Review of a minibinder against a Pseudonocardiaceae monooxygenase

The target was a monooxygenase from Pseudonocardiaceae, or possibly one domain of it. The binding site lay mostly on its strands and adjoining loops.

Target sequence: MTTHPPETDHADAALVGPIMQSGEMAELVAAAIAEDNPGSEVHLRDEGSYIHIHTRGRCRLTRSTLAELAGRPVRIGDVEPQMAFFAGHIITTTDEIVWHTKQGAARPTPKEG

Starting minibinder, 66 residues: QPISKKLLRKLKRQGKEVFGGKPPQFSLTISEFDELIDYFRKNVPGFRPNLADILAAIRELIKQNQ

Computed backbone of the complex, before any changes:
Amino acid sequence: MTTHPPETDHADAALVGPIMQSGEMAELVAAAIAEDNPGSEVHLRDEGSYIHIHTRGRCRLTRSTLAELAGRPVRIGDVEPQMAFFAGHIITTTDEIVWHTKQGAARPTPKEG
Amino acid sequence: QPISKKLLRKLKRQGKEVFGGKPPQFSLTISEFDELIDYFRKNVPGFRPNLADILAAIRELIKQNQ
Repeated sequence: MTTHPPETDHADAALVGPIMQSGEMAELVAAAIAEDNPGSEVHLRDEGSYIHIHTRGRCRLTRSTLAELAGRPVRIGDVEPQMAFFAGHIITTTDEIVWHTKQGAARPTPKEG
Repeated sequence: QPISKKLLRKLKRQGKEVFGGKPPQFSLTISEFDELIDYFRKNVPGFRPNLADILAAIRELIKQNQ
């Protein structure tokens, strides 16, 4: 009887990722996220002066992909001034940023013993 | 038209970090962010939806509710 419309997955609560000020960095981040999260649909919502860039559950952005796309050295710290907001939890290292739900932390979980 | 109490409490809590030092950024769900933007469009004269003005509007909102 009932079919699953696209939004029945509670996708809004599971969507994670940055909200970026529009500009060159936002475009690079969007492209890098698409490459760094193969198999995940990247949801882009462009509001003119800022854009939402999110994936379901876990969203990864690497410095190496950003630098490759930019054609120049890039640091993770170059991204953060353009991201005043994000959805989910955040883990930042020198090499990557990961946004995640509590359940999608991507930490190795112990196998059931 | 008032902002939800739950969202206001979240903004107050995170704002202590964001505006008090070297905090990362606000963590809001997409629905919470959209509620906030709709509120500012209705209630802040001259509101422009860019990140700097959104941050300033949050700071003022927190101040006005203390």

In the starting complex, binder loop residues 25 to 28 ran alongside target residues 83 to 88, with backbone hydrogen bonds to target A84 and F86. From the binder's second helix, I30 touched target L15 and H54, F33 lay against a largely aromatic patch, and D34 paired with target R45. Binder P49 hydrogen bonded through its backbone to target S49, while L51, I54, L55 and I58 of the third helix gathered around target F85.

Every structure and effect on binding described here was predicted by computation, not measured. Each step mutated the reference, meaning the best binder up to that point, and was compared with it.

Step 1. Two mutations came together: S to F at position 27 and F to I at position 33. Binder S27 had touched target F86 and hydrogen bonded to the G88 backbone, while F33 had rested against target I19, Y50, H52 and F85. The variant ranked far worse and was dropped. It could not be placed reliably on the target. Losing either the serine's hydrogen bond or the ring's packing may have been responsible.

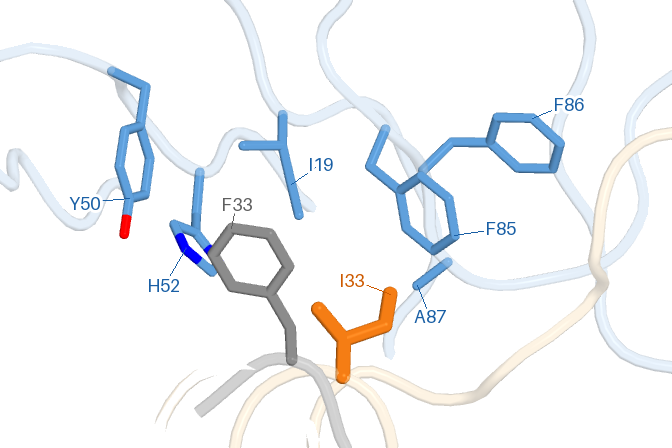
F to I at position 33, with the old side chain in gray, the new one in orange, and target residues including I19, Y50, H52 and F85 in blue. In every panel, a dashed line is a polar contact in that particular model; the text goes by what most predictions agree on, which may be fewer bonds.

Step 2. The loop mutation F to L at position 26 replaced a residue that touched target F85 and made backbone hydrogen bonds with A84 and F86. Predicted affinity was essentially unchanged, and the reference kept F26. Leucine reproduced all these contacts, suggesting that the position did not require an aromatic ring.

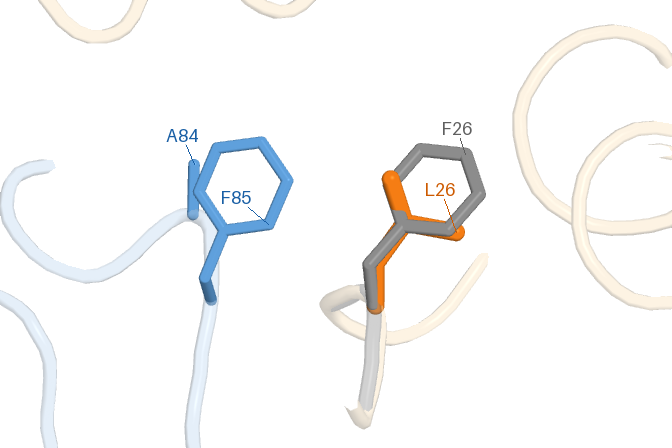
F to L at position 26, beside target A84 and F85.

Step 3. In the third helix, the mutation was L to F at position 51, where leucine had contacted target Q21, Y50, A84 and F85. The modelled interface improved, and F51 entered the reference. Phenylalanine spread across target I19, M20, Q21 and residues 82 to 85, and its backbone hydrogen bonded to Q21. Binder I30 also reached target H52 and binder I37 met target Y50, although binder Q25 lost its packing with target M83. The larger ring probably filled a surface that leucine had only partly covered.

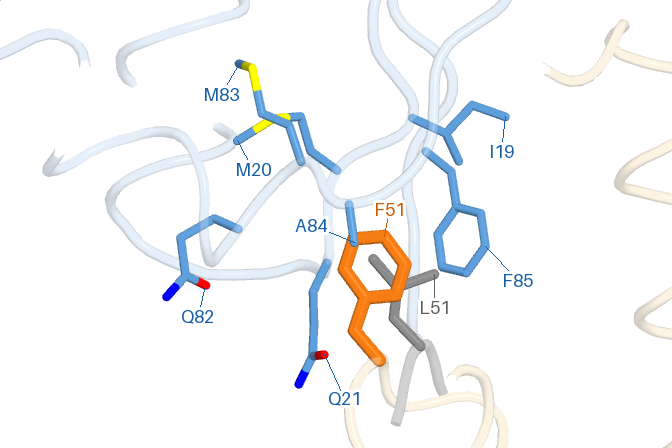
L to F at position 51, among target I19, M20, Q21 and Q82 to F85.

Step 4. The same helix received I to D at position 54, where isoleucine had leaned on target F85. Predicted affinity fell steeply, so I54 stayed. Aspartate still touched target F85 and added a hydrogen bond to Y50. Despite some other new contacts, binder F26 lost its backbone bond to target A84, and binder F51 lost target I19. The cost of placing a charge in a hydrophobic cluster probably outweighed the gains.

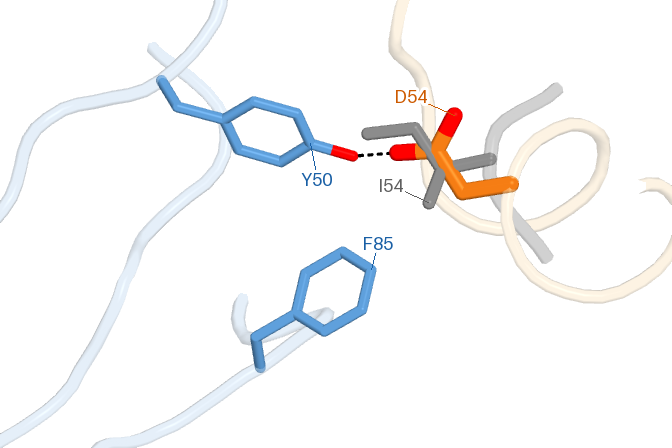
I to D at position 54, with target Y50 and F85.

Step 5. P to A at position 24 was paired with L to R at position 55. The loop proline had only grazed target A84, and the helical leucine had contacted target F85. The pair was predicted to weaken binding and was not kept. Alanine made no lasting target contact, and arginine merely brushed F85. Poorer hydrophobic packing or a more flexible loop could each account for the decline.

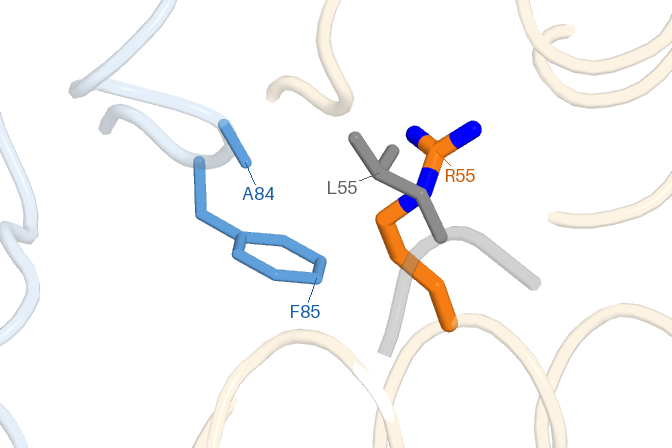
L to R at position 55, near target A84 and F85.

Step 6. The mutation I to P at position 54 again replaced the isoleucine lying against target F85. This design ranked far below the reference and was set aside. No dependable bound arrangement emerged. Proline lacks the backbone hydrogen used in helical bonding, so it may have distorted the third helix.

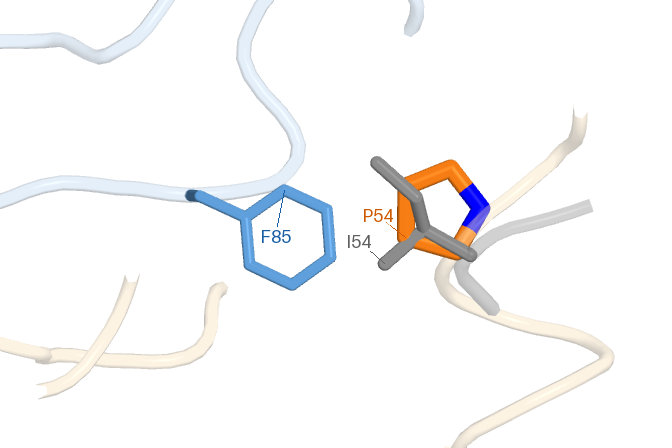
I to P at position 54, overlaid on the reference pose beside target F85.

Step 7. In the loop, L to K at position 28 altered a residue whose backbone hydrogen bonded with that of target F86. Binding was predicted to weaken greatly, and L28 was retained. The variant's position on the target was uncertain. Lysine can make the same backbone bond, so the likelier problem was its charge near target F85, which the leucine had touched in the starting design.

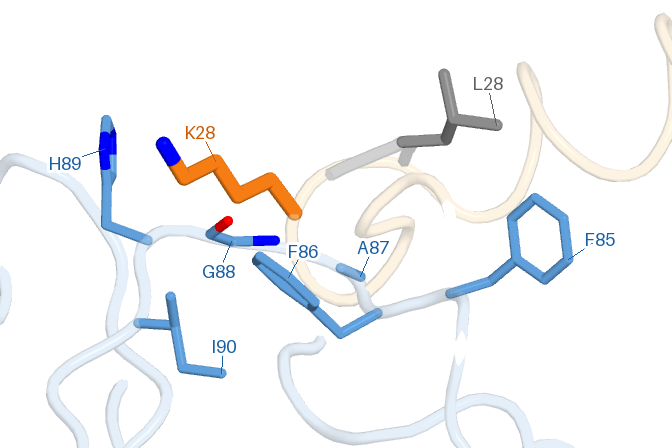
L to K at position 28, overlaid on the reference pose along target F85 to I90.

Step 8. This step combined S to Y at position 27 with I to V at position 54. Serine had contacted target F86 and the G88 backbone, and isoleucine had touched target F85. The modelled interface deteriorated badly, and neither mutation was kept. Tyrosine still lay against target F86 but made no hydrogen bond to G88, while valine still reached F85. The missing bond was a plausible cause, though the smaller valine could also have contributed.

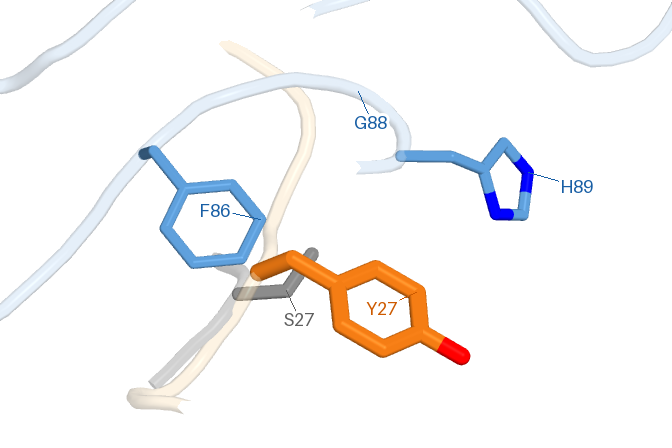
S to Y at position 27, with target F86, G88 and H89.

Step 9. The mutation Q to P at position 25 changed a loop residue that rested on target A84 and F86. Predicted affinity rose, and P25 joined F51 in the reference. Proline contacted the whole target stretch from M83 to F86. Binder F51 and I54 both gained target Y50, which binder I37 lost, and F51 gave up its hydrogen bond to target Q21 and its contact with Q82. Proline may have helped both by adding nonpolar packing and by holding the loop in a shape suited to the target strand.

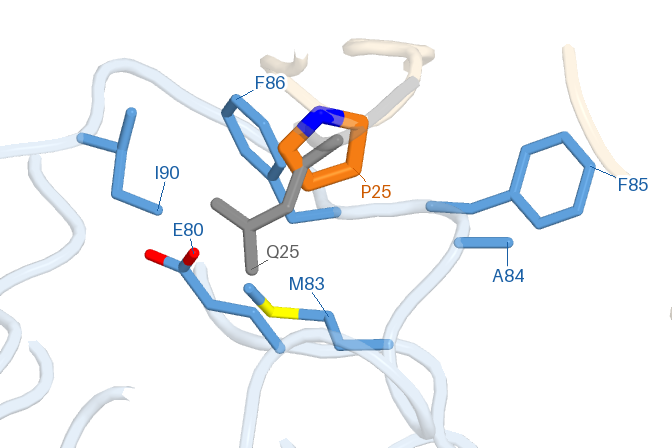
Q to P at position 25, with target E80, M83 to F86 and I90.

Step 10. F to A at position 51 replaced the ring that covered target I19, M20, Q21, Y50, A84 and F85. The result ranked much worse, leaving F51 in place. Alanine only skimmed target Q21 and A84, and binder P49 exchanged its hydrogen bond to target S49 for contact with Y50. Together with step 3, this suggested that the position rewarded a large hydrophobic surface.

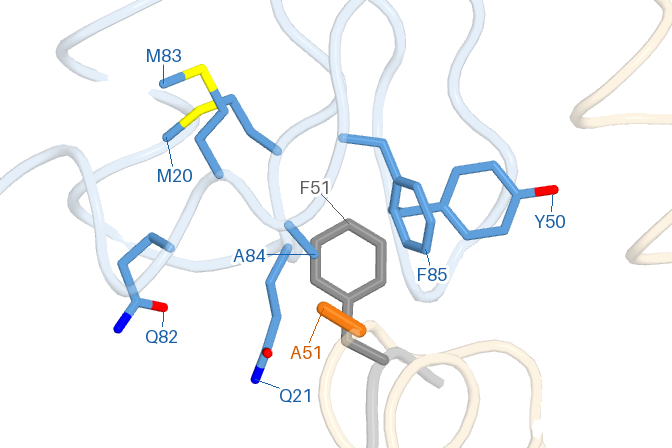
F to A at position 51, among target M20, Q21, Y50 and Q82 to F85.

Step 11. P to Y at position 25 accompanied F to N at position 51. Proline had lain along target M83 to F86, and phenylalanine had spanned target I19 to Q21, Y50, A84 and F85. A large fall in predicted affinity followed, and the reference stood. Tyrosine hydrogen bonded to target E80 and touched A84 and F86. Asparagine made a backbone hydrogen bond to target Q21 but packed only against Q21 and A84. The new polar contacts apparently could not replace the lost hydrophobic ones, although each mutation's share was unresolved.

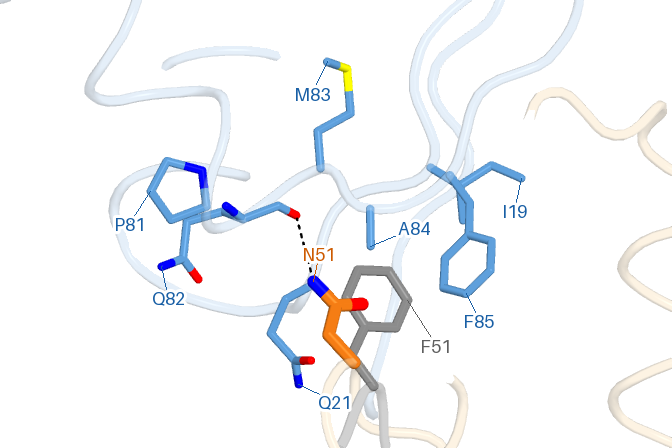
F to N at position 51, with target I19, Q21 and P81 to F85.

Step 12. In the second helix, D to Q at position 34 replaced the salt bridge partner of target R45. This was predicted to weaken binding substantially, so D34 remained. Glutamine made only glancing contact with target R45 and E47, and binder L55 lost target A84. A neutral polar group seemed a poor substitute for a negative charge facing the arginine.

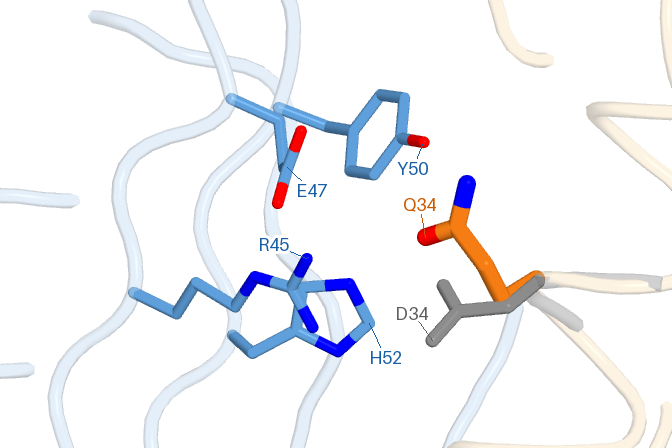
D to Q at position 34, with target R45, E47, Y50 and H52.

Step 13. The mutation was I to P at position 30, where isoleucine had touched target H54. The variant ranked about level with the reference, which kept I30. Proline contacted target L15 and H54. Elsewhere, binder P49 lost its bond to target S49, and binder I54 and L55 lost target Y50 and A84, respectively. Position 30 lay at the start of the second helix, where proline generally fits more easily, which may explain the contrast with step 6.

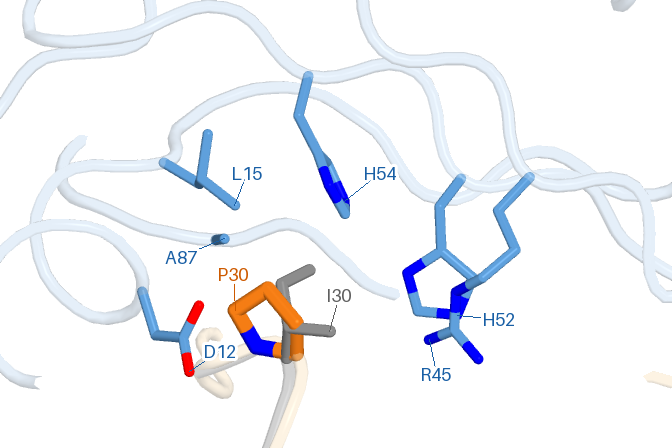
I to P at position 30, with target residues including L15, H52 and H54.

Step 14. F to Y at position 33 was made alongside I to R at position 58. Phenylalanine had sat against target I19, Y50, H52 and F85, and isoleucine had met F85 from the third helix. The pair ranked far worse and was discarded. The complex could not be modelled with confidence. Both mutations brought polar groups to the hydrophobic cluster around target F85, and either might have disrupted it.

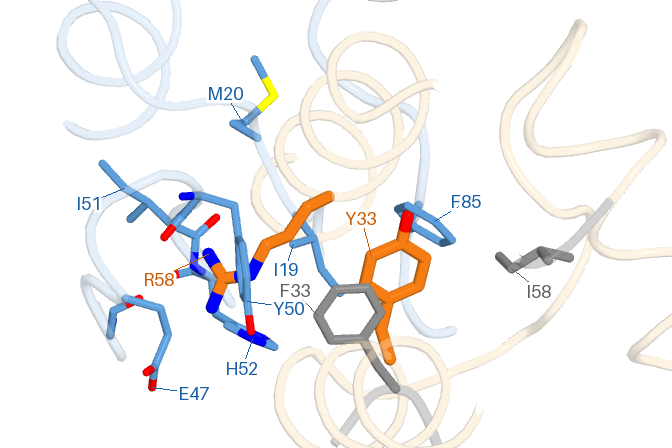
F to Y at position 33 and I to R at position 58, overlaid on the reference pose near target I19, Y50, H52 and F85.

Step 15. The mutations were P to V at position 49 and I to M at position 58. The loop proline's backbone had bonded to target S49, and isoleucine had contacted target F85. Predicted affinity dropped sharply, and both original residues stayed. Valine touched target Y50 without the S49 bond, and methionine found no steady partner. Binder I54 lost target Y50, and binder L55 lost target A84 and F85. Either mutation may have loosened the seating of the third helix.

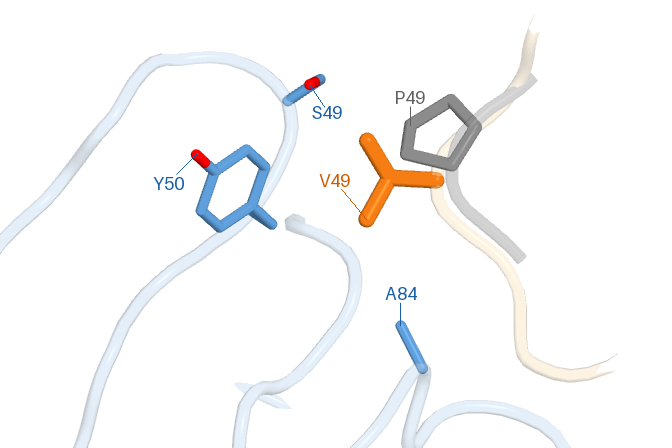
P to V at position 49, with the earlier binder overlaid on the new pose near target S49, Y50 and A84.

Step 16. L to I at position 28 came with I to M at position 30. Leucine had touched target F85 and paired with the F86 backbone, while isoleucine had contacted target H54. The modelled interface deteriorated, so the reference was unchanged. Binder I28 preserved the leucine's contacts, and M30 reached target R45, H52 and H54. Binder I54 and L55 lost target Y50 and A84, but those losses had been tolerated in step 13, so the contacts did not clearly explain the result.

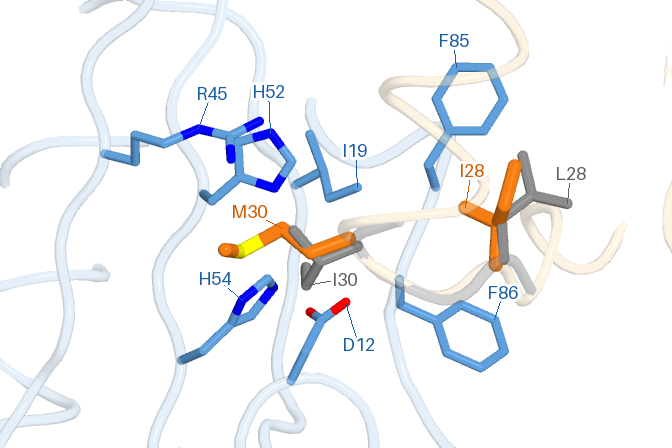
L to I at position 28 and I to M at position 30, with target residues including R45, H52, H54, F85 and F86.

Step 17. F to G at position 26 changed the loop residue that packed against target F85 and paired with the backbone of A84 and F86. Much weaker binding was predicted, and F26 was kept. The variant had no reliable placement on the target. Since leucine had been tolerated, the position probably needed a sizeable hydrophobic side chain to cover target F85, restrain the loop, or both.

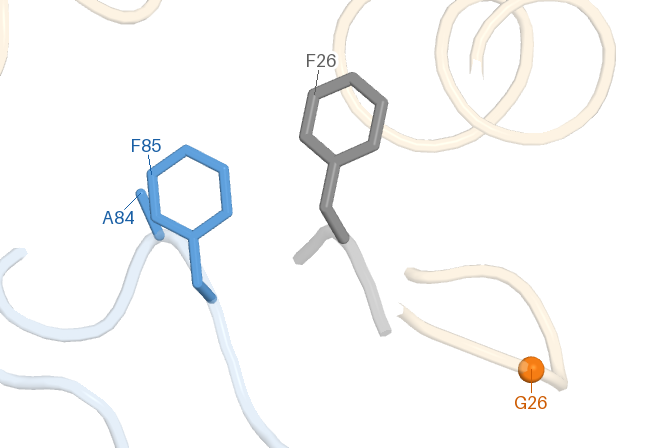
F to G at position 26, overlaid on the reference pose beside target A84 and F85.

Step 18. F to V at position 33 replaced the ring contacting target I19, Y50, H52 and F85. The modelled interface deteriorated severely, and the mutation was rejected. Valine reached only target I19 and F85, and the binder shifted. It picked up target D12, G88 and H89, while binder P25 lost target M83 and A84 and binder F26 lost its bond to A84. The ring's reach to target Y50 and H52 probably helped set the binder's overall position.

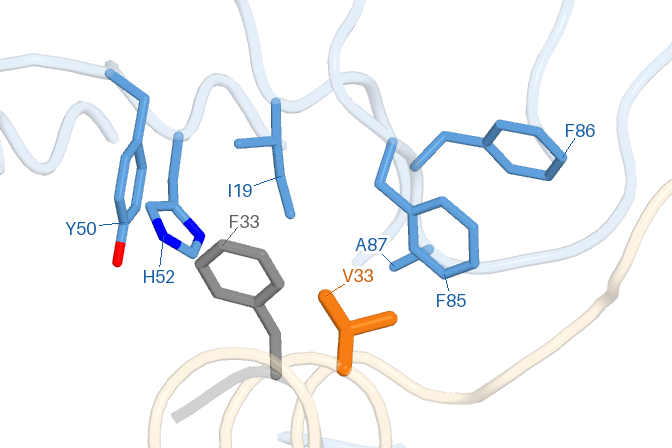
F to V at position 33, with target residues including I19, Y50, H52 and F85.

Step 19. K to I at position 12, in the first helix, was combined with P to R at position 23, in the loop. Neither original residue had made steady contact with the target. The pair was predicted to strengthen binding, and both mutations entered the reference. The new residues made no steady target contact either, and binder L55 lost target A84, so the contacts did not explain the gain. An effect on the binder's own fold was possible, but neither mutation could be credited alone.

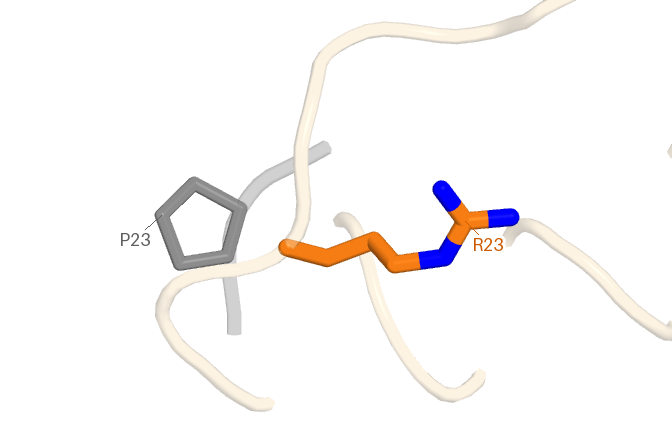
P to R at position 23, with no target residue near enough to be drawn.

The best design overall was that of step 19, carrying I12, R23, P25 and F51. It ranked far better than the starting design, and its interface was predicted with confidence.

Final sequence: QPISKKLLRKLIRQGKEVFGGKRPPFSLTISEFDELIDYFRKNVPGFRPNFADILAAIRELIKQNQ

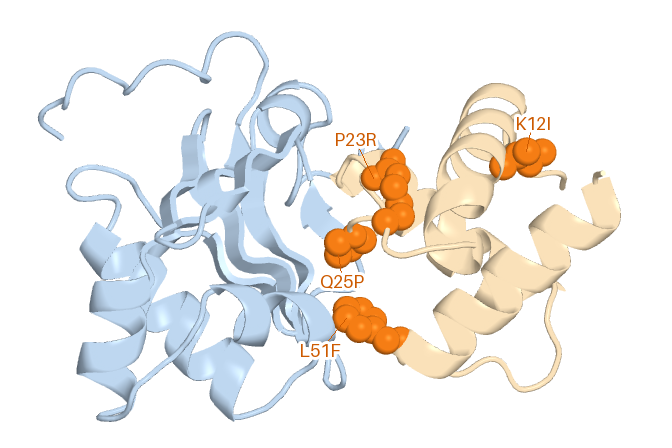
The whole final complex, with the target in pale blue, the binder in pale orange and the side chains that differ from the start as orange spheres.

For this target, the predictions favored a binder that paired a loop with the backbone of target A84 and F86 and surrounded target F85 with hydrophobic side chains. In that loop they preferred proline at position 25, phenylalanine or leucine at 26, and leucine at 28. Serine at 27 supplied a hydrogen bond to target G88, though it was never changed alone. On the helices, the clearest preferences were phenylalanine at 33 and 51, aspartate at 34 opposite target R45, and isoleucine at 54. Binder position 30 accepted isoleucine or proline, while support for binder P49, L55 and I58 came only from paired mutations.

The predictions disfavored small side chains at binder positions 26, 33 and 51, lysine at 28, aspartate or proline at 54, and loss of the negative charge at 34. Designs that gained hydrogen bonds while giving up hydrophobic packing around target F85 ranked far worse.